Interviewer: What is the target?

Designer: It is a DUF2508 domain-containing protein from Clostridiaceae, possibly just one domain of it. The binder is a 93-residue minibinder. All structures here are computed, and so is every verdict on whether a change helps, hurts or preserves binding; nothing is measured.

Interviewer: The target sequence is: MDRRLILDVVFEKIQYTNEQKEIMYAIEDAKEEWDSANSMFQLVKDPQLIDYAIHKENAAKSKYLFYLAKAKELGICMNLGYTIEKG

The starting binder is: DALERLFRDTYQEMVRIVRDLIREQPGLSAAEVKAALRGKRDRIFRRAARQIRAIVAADPGGSPATKPAIIRYAMQQVRNSEDELEGLIDFSQ

Computed backbone of the complex, before any changes:
Amino acid sequence: MDRRLILDVVFEKIQYTNEQKEIMYAIEDAKEEWDSANSMFQLVKDPQLIDYAIHKENAAKSKYLFYLAKAKELGICMNLGYTIEKG
Amino acid sequence: DALERLFRDTYQEMVRIVRDLIREQPGLSAAEVKAALRGKRDRIFRRAARQIRAIVAADPGGSPATKPAIIRYAMQQVRNSEDELEGLIDFSQ
Repeated sequence: MDRRLILDVVFEKIQYTNEQKEIMYAIEDAKEEWDSANSMFQLVKDPQLIDYAIHKENAAKSKYLFYLAKAKELGICMNLGYTIEKG
Repeated sequence: DALERLFRDTYQEMVRIVRDLIREQPGLSAAEVKAALRGKRDRIFRRAARQIRAIVAADPGGSPATKPAIIRYAMQQVRNSEDELEGLIDFSQ
């Protein structure tokens, strides 16, 4: 499922500012980067390349968590039950 | 693949703990929800570590040099998923 298409449906039902929408897209993009870094694990058996994958994924994690915090500062909030059930 | 199933199942167990808690006590703060999750986290991580070691030990293609790195990576995935869930809990406040 394309996460941007899901956000488009949400934006039709809830009015967000353009700045808020950009942060929500950035969150989804960072999550995609995180998922992509995780998939490298299945392609590698070199210990040094595994360590690179760990570092790359930790950077993606930090970026994702940063954008979540920024969204909260901008007044974006989702119901906790909805947020958890999405994952 | 066995590790992917383990990661999914471990994350879903933590999600289920959080979901059940907020349904039973809807007035809890993010800090209280995170504390409850952390109270169960050590047992969940220890079980995941045992399962990860078993999966890696059963892999006939792995080398002795590679197996410790794979275990370290897999445990990092489990820790990262708990960090993600805590971030989502905070975001929802």

Where is the site?

Designer: It runs along a mostly helical surface of the target, from Phe41 and Ile54, past Trp34 and Lys61, to Leu68 and the loop residues Ile76 and Met78. The binder meets it mainly with helix 3, and partly with helix 1. Each mutant is built on and compared with the reference, meaning the best design so far.

Interviewer: Take tyrosine 11 to valine, in the binder's helix 1.

Designer: Tyr11 rests against the target's Gly87. With valine, predicted affinity is lower, and the model cannot place the binder reliably. A short, branched side chain may fail to reach the end of the target chain.

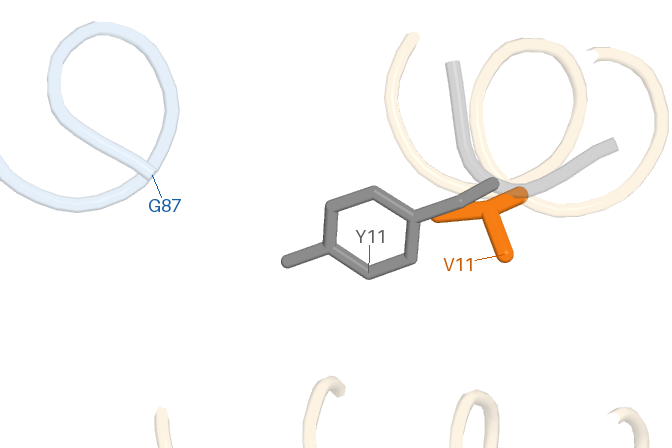
Tyrosine 11 to valine near the target's Gly87, with the old side chain gray, the new one orange and target residues blue. Here and below, any dashes link polar atoms that lie close in one sampled model; a bond that most other predictions lack is treated as absent in the text.

Interviewer: What about tyrosine 73 to histidine, with glutamate 84 to aspartate?

Designer: Both are in helix 3. Tyr73 hydrogen-bonds to the target's Asn38 and lies against Phe41, Ile50 and Ile54. Glu84 forms a salt bridge with the target's Lys31 and touches Trp34 and Tyr64. This mutant is inferior by the score, and its placement is uncertain. Both substitutions shorten the reach of a side chain, and either could be responsible.

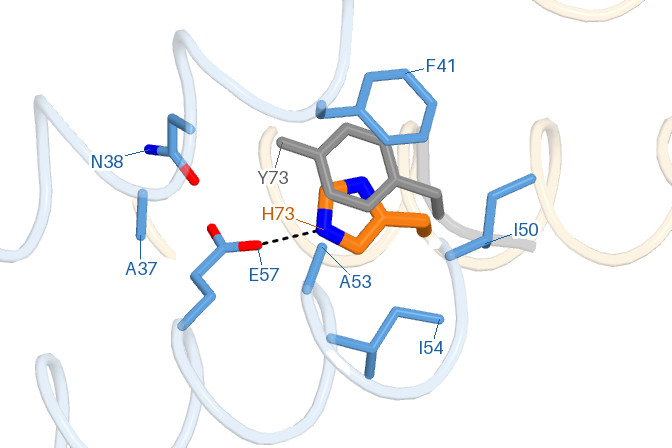
Tyrosine 73 to histidine, with the target's Asn38, Phe41, Ile50 and Ile54.

Interviewer: And tyrosine 11 to arginine, together with isoleucine 89 to phenylalanine?

Designer: Tyr11 contacts the target's Gly87, while Ile89, in helix 3, only grazes its Leu80. The pair is expected to make a stronger binder and becomes the reference. Arg11 keeps the Gly87 contact, and Phe89 settles against Leu80. Arginine's length and phenylalanine's broader greasy surface could each contribute, but the credit cannot be divided.

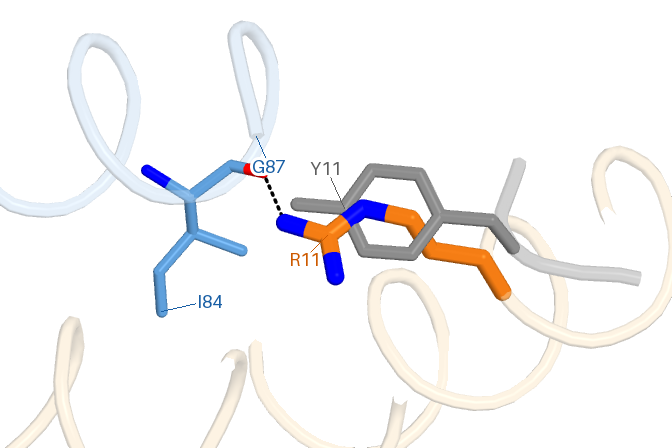
Tyrosine 11 to arginine, beside the target's Ile84 and Gly87.

Interviewer: How does leucine 88 to phenylalanine fare with phenylalanine 91 to proline?

Designer: Near the end of helix 3, Leu88 touches the target's Leu68 and Thr83. Phe91 nestles among its Leu68, Ala71, Lys72, Ile76 and Met78. Predicted affinity is much lower, and no dependable arrangement emerges. Proline removes a large hydrophobic side chain and a backbone hydrogen-bond donor, while the ring at 88 may crowd its neighbors.

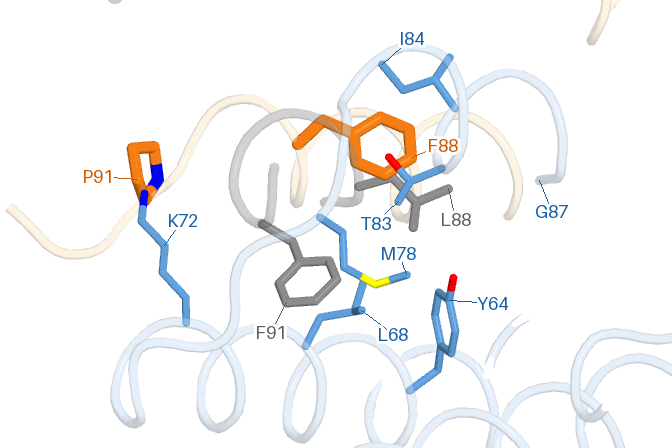
Leucine 88 to phenylalanine and phenylalanine 91 to proline, overlaid on the reference pose near the target's Tyr64, Leu68, Lys72 and Met78.

Interviewer: Suppose the only substitution is phenylalanine 91 to leucine.

Designer: That replaces the ring in the same hydrophobic pocket. Predicted affinity is essentially unchanged, so the reference keeps Phe91. Leu91 loses the target's Leu68 but retains Ala71, Lys72, Ile76 and Met78, and makes a backbone hydrogen bond with Met78. The pocket apparently accepts a sizable hydrophobic group without needing it to be aromatic.

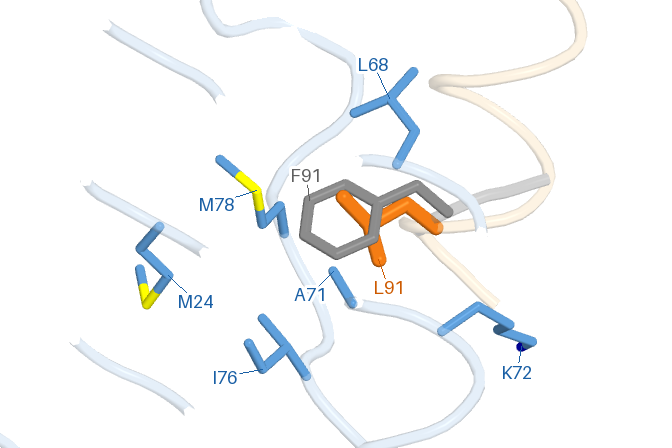
Phenylalanine 91 to leucine, among the target's Leu68, Ala71, Lys72, Ile76 and Met78.

Interviewer: What happens with leucine 88 to methionine?

Designer: Leu88 sits against the target's Leu68 and Thr83. The mutant is expected to be a weaker binder, and the model is unsure where it docks. Methionine is also hydrophobic, but longer and more flexible, so leucine's compact, branched shape may be what fits.

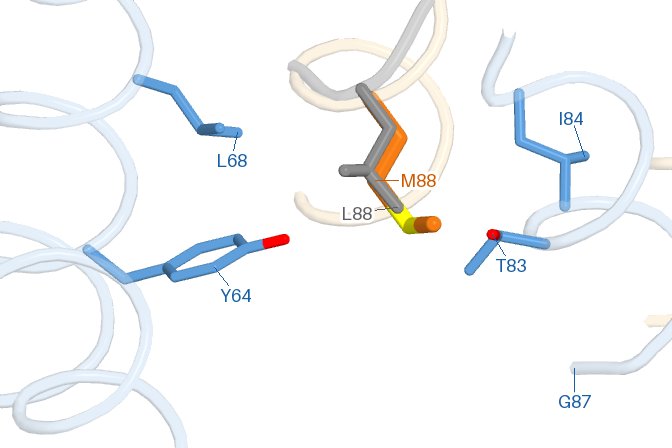
Leucine 88 to methionine, near the target's Tyr64, Leu68, Thr83 and Ile84.

Interviewer: Consider glutamine 77 to arginine.

Designer: Gln77, midway along helix 3, hydrogen-bonds to the target's Asn38 and Glu57. Predicted affinity is much higher with arginine, which carries forward into the reference. Arg77 lies against Asn38. Nearby, the binder's Asn80 gains hydrogen bonds to the target's Glu57 and Asn58, and the binder's Gln76 meets Ile54, although contacts from Asn80 to Trp34 and Glu84 to Tyr64 disappear. The helix seems to seat itself differently. A positive charge near Glu57 may also help, though no salt bridge appears.

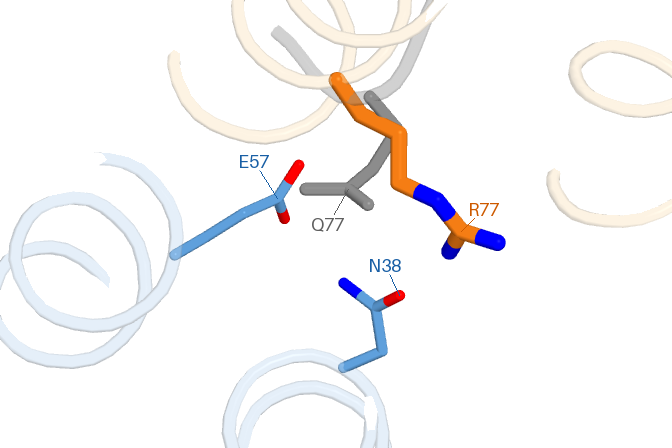
Glutamine 77 to arginine, with the target's Asn38 and Glu57.

Interviewer: In helix 1, what does arginine 19 to leucine do?

Designer: Arg19 just brushes the target's Glu85. By the score the two designs are about level, and Arg19 stays. Leu19 makes closer contact with Glu85, while the binder's Phe91 loses touch with the target's Cys77. A greasy side chain probably has little to gain beside an acidic one.

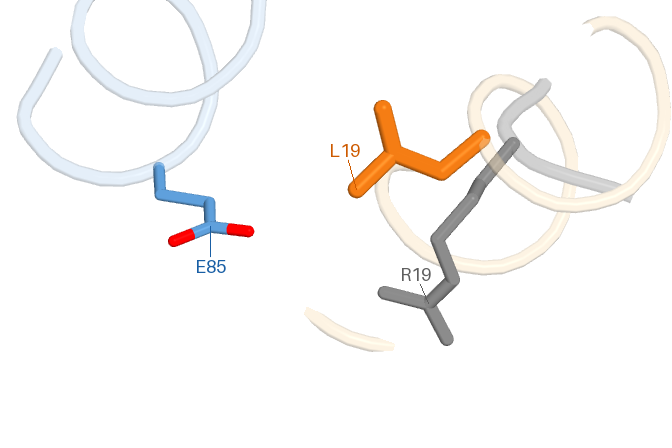
Arginine 19 to leucine, next to the target's Glu85.

Interviewer: How about tyrosine 73 to isoleucine?

Designer: In the reference, Tyr73 hydrogen-bonds to the target's Asn38 and covers Phe41 and Ile54. This mutant is far inferior by the score. Ile73 touches Phe41, Ile50 and Ile54, but cannot make that hydrogen bond. The binder's Ala69, Ile70 and Gln76 also lose their respective contacts with the target's Pro47, Phe41 and Ile54. I infer that the site suits a long ring with a polar tip, which would fit the histidine mutant too.

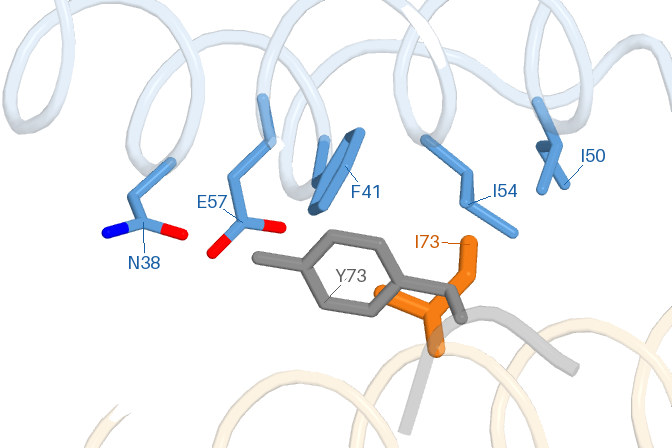
Tyrosine 73 to isoleucine, among the target's Asn38, Phe41, Ile50, Ile54 and Glu57.

Interviewer: What if leucine 88 to phenylalanine is paired with phenylalanine 91 to leucine?

Designer: Leu88 now contacts the target's Leu68, and Phe91 its Leu68, Ala71, Lys72, Ile76, Cys77 and Leu80. The result is expected to be a much weaker binder, with no trustworthy docking position. Leu91 alone is tolerated in an earlier reference, so suspicion falls on the bulk of Phe88, though that substitution is not tested by itself.

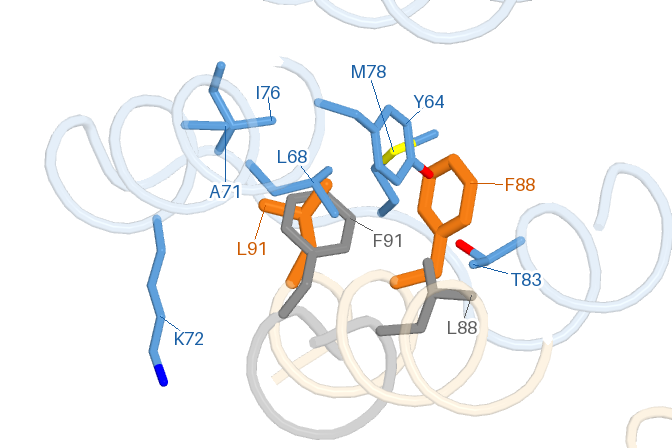
Leucine 88 to phenylalanine and phenylalanine 91 to leucine, near the target's Tyr64, Leu68, Ile76 and Met78.

Interviewer: And phenylalanine 91 to glycine?

Designer: Phe91 fills that pocket between the target's Leu68 and Ile76. With glycine, predicted affinity is far lower, and the modelled complex is unreliable. Glycine presumably leaves the pocket empty and loosens the helix end, whereas leucine still supplies something to bury.

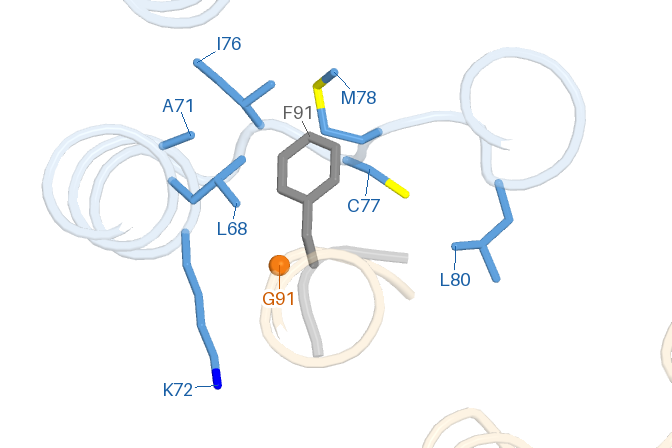
Phenylalanine 91 to glycine, with the target's Leu68, Ala71, Lys72, Ile76 and Met78.

Interviewer: What comes of arginine 11 to glutamine?

Designer: Arg11 leans on the target's Gly87. The glutamine mutant is markedly inferior by the score. Gln11 holds no consistent contact with the target. Tyrosine and arginine both reach Gly87, and the shorter valine and glutamine both fare badly, so length may matter. Arginine's charge could contribute as well.

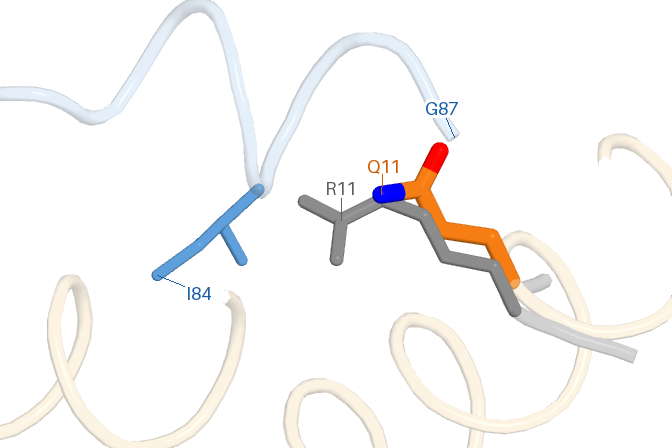
Arginine 11 to glutamine, beside the target's Ile84 and Gly87.

Interviewer: At the binder's last residue, what about glutamine 93 to glycine?

Designer: Gln93 makes only glancing contact with the target's Lys72. Predicted affinity is much lower for this mutant. Gly93 still skims Lys72, so local contacts do not explain it. Elsewhere the binder's Arg77 gains contact with the target's Glu57, but Tyr73 loses its hydrogen bond to Asn38, Gln76 leaves Ile54, and Phe91 leaves Cys77. A floppier tail might unsettle helix 3, but that is a guess.

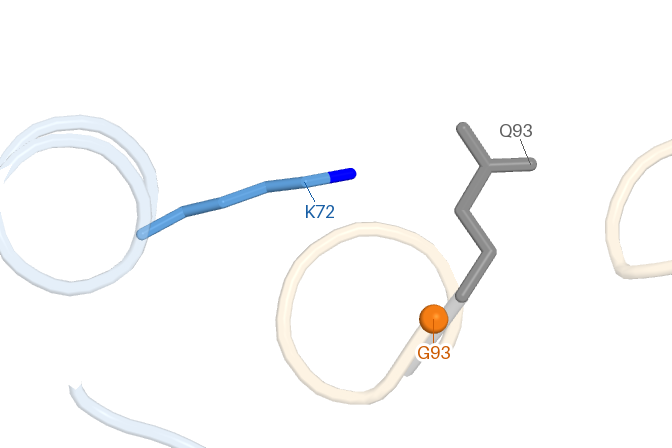
Glutamine 93 to glycine, near the target's Lys72.

Interviewer: How does isoleucine 70 to threonine compare?

Designer: Ile70, early in helix 3, rests on the target's Phe41. The mutant is superior by the score and takes over as the reference. Thr70 still touches Phe41, and the only contact lost is between the binder's Phe91 and the target's Cys77. The contacts do not account for the gain. Perhaps a smaller, partly polar side chain suits the edge of this patch.

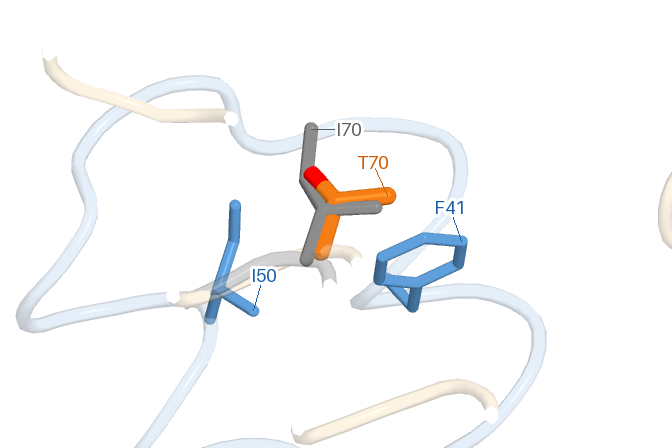
Isoleucine 70 to threonine, with the target's Phe41 and Ile50.

Interviewer: What about glycine 62 to leucine?

Designer: Gly62 lies in the loop before helix 3 and has no stable contact with the target. With leucine, the design is expected to be a weaker binder. Leu62 finds no partner either, so the cause may be internal: glycine permits backbone angles that leucine resists.

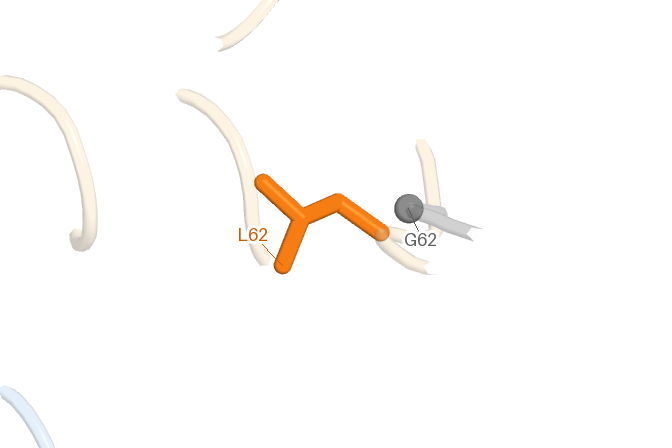
Glycine 62 to leucine, with no target residue close enough to draw.

Interviewer: And its neighbor, glycine 61 to aspartate?

Designer: Gly61 also sits clear of the target. Predicted affinity holds about steady, and the reference is retained. Asp61 stays out of the interface, though the binder's Glu4 and Glu84 pick up packing contacts with the target's Gln42 and Tyr64, respectively. This loop position probably has room for a small polar group.

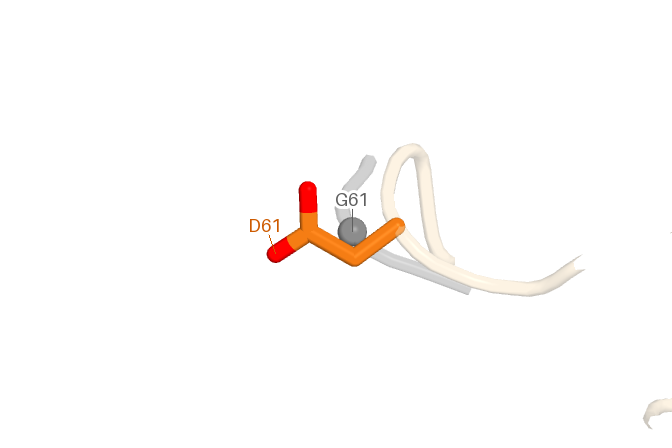
Glycine 61 to aspartate, with no target residue close enough to draw.

Interviewer: Which design is best overall?

Designer: The one combining tyrosine 11 to arginine, isoleucine 70 to threonine, glutamine 77 to arginine and isoleucine 89 to phenylalanine. Its predicted affinity is much higher than the starting binder's, and its interface is modelled with confidence.

Its sequence is: DALERLFRDTRQEMVRIVRDLIREQPGLSAAEVKAALRGKRDRIFRRAARQIRAIVAADPGGSPATKPATIRYAMQRVRNSEDELEGLFDFSQ

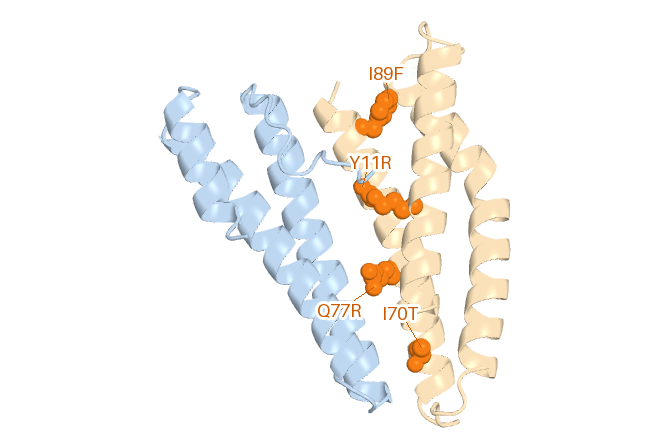
The final complex, with the target pale blue, the binder pale orange and the side chains that differ from the start as orange spheres.

Interviewer: So what does this target want from a binder?

Designer: The predictions favor a long helix with hydrophobic contacts at both ends and a polar middle. At one end, binder position 73 suits tyrosine, which covers the target's Phe41 and Ile54 while hydrogen-bonding to Asn38, and position 70 prefers threonine to isoleucine. At the other, 88 suits leucine against the target's Leu68, and 91 needs a substantial hydrophobic side chain, phenylalanine or leucine, near Ile76 and Met78.

In between, they favor arginine at 77, beside the target's Asn38. The binder's Asn80 hydrogen-bonds to Glu57, Asn58 and Lys61, while its Arg72, Asp83 and Glu84 pair with the target's Asp51, Lys61 and Lys31, respectively, though none of these four is varied alone. Arg11 and Phe89 are favored as a pair, even though neither shows a steady target contact in the final model.

The predictions argue against shorter side chains at 11 and 73, methionine and probably phenylalanine at 88, glycine and probably proline at 91, glycine at 93, and leucine in place of the loop's Gly62.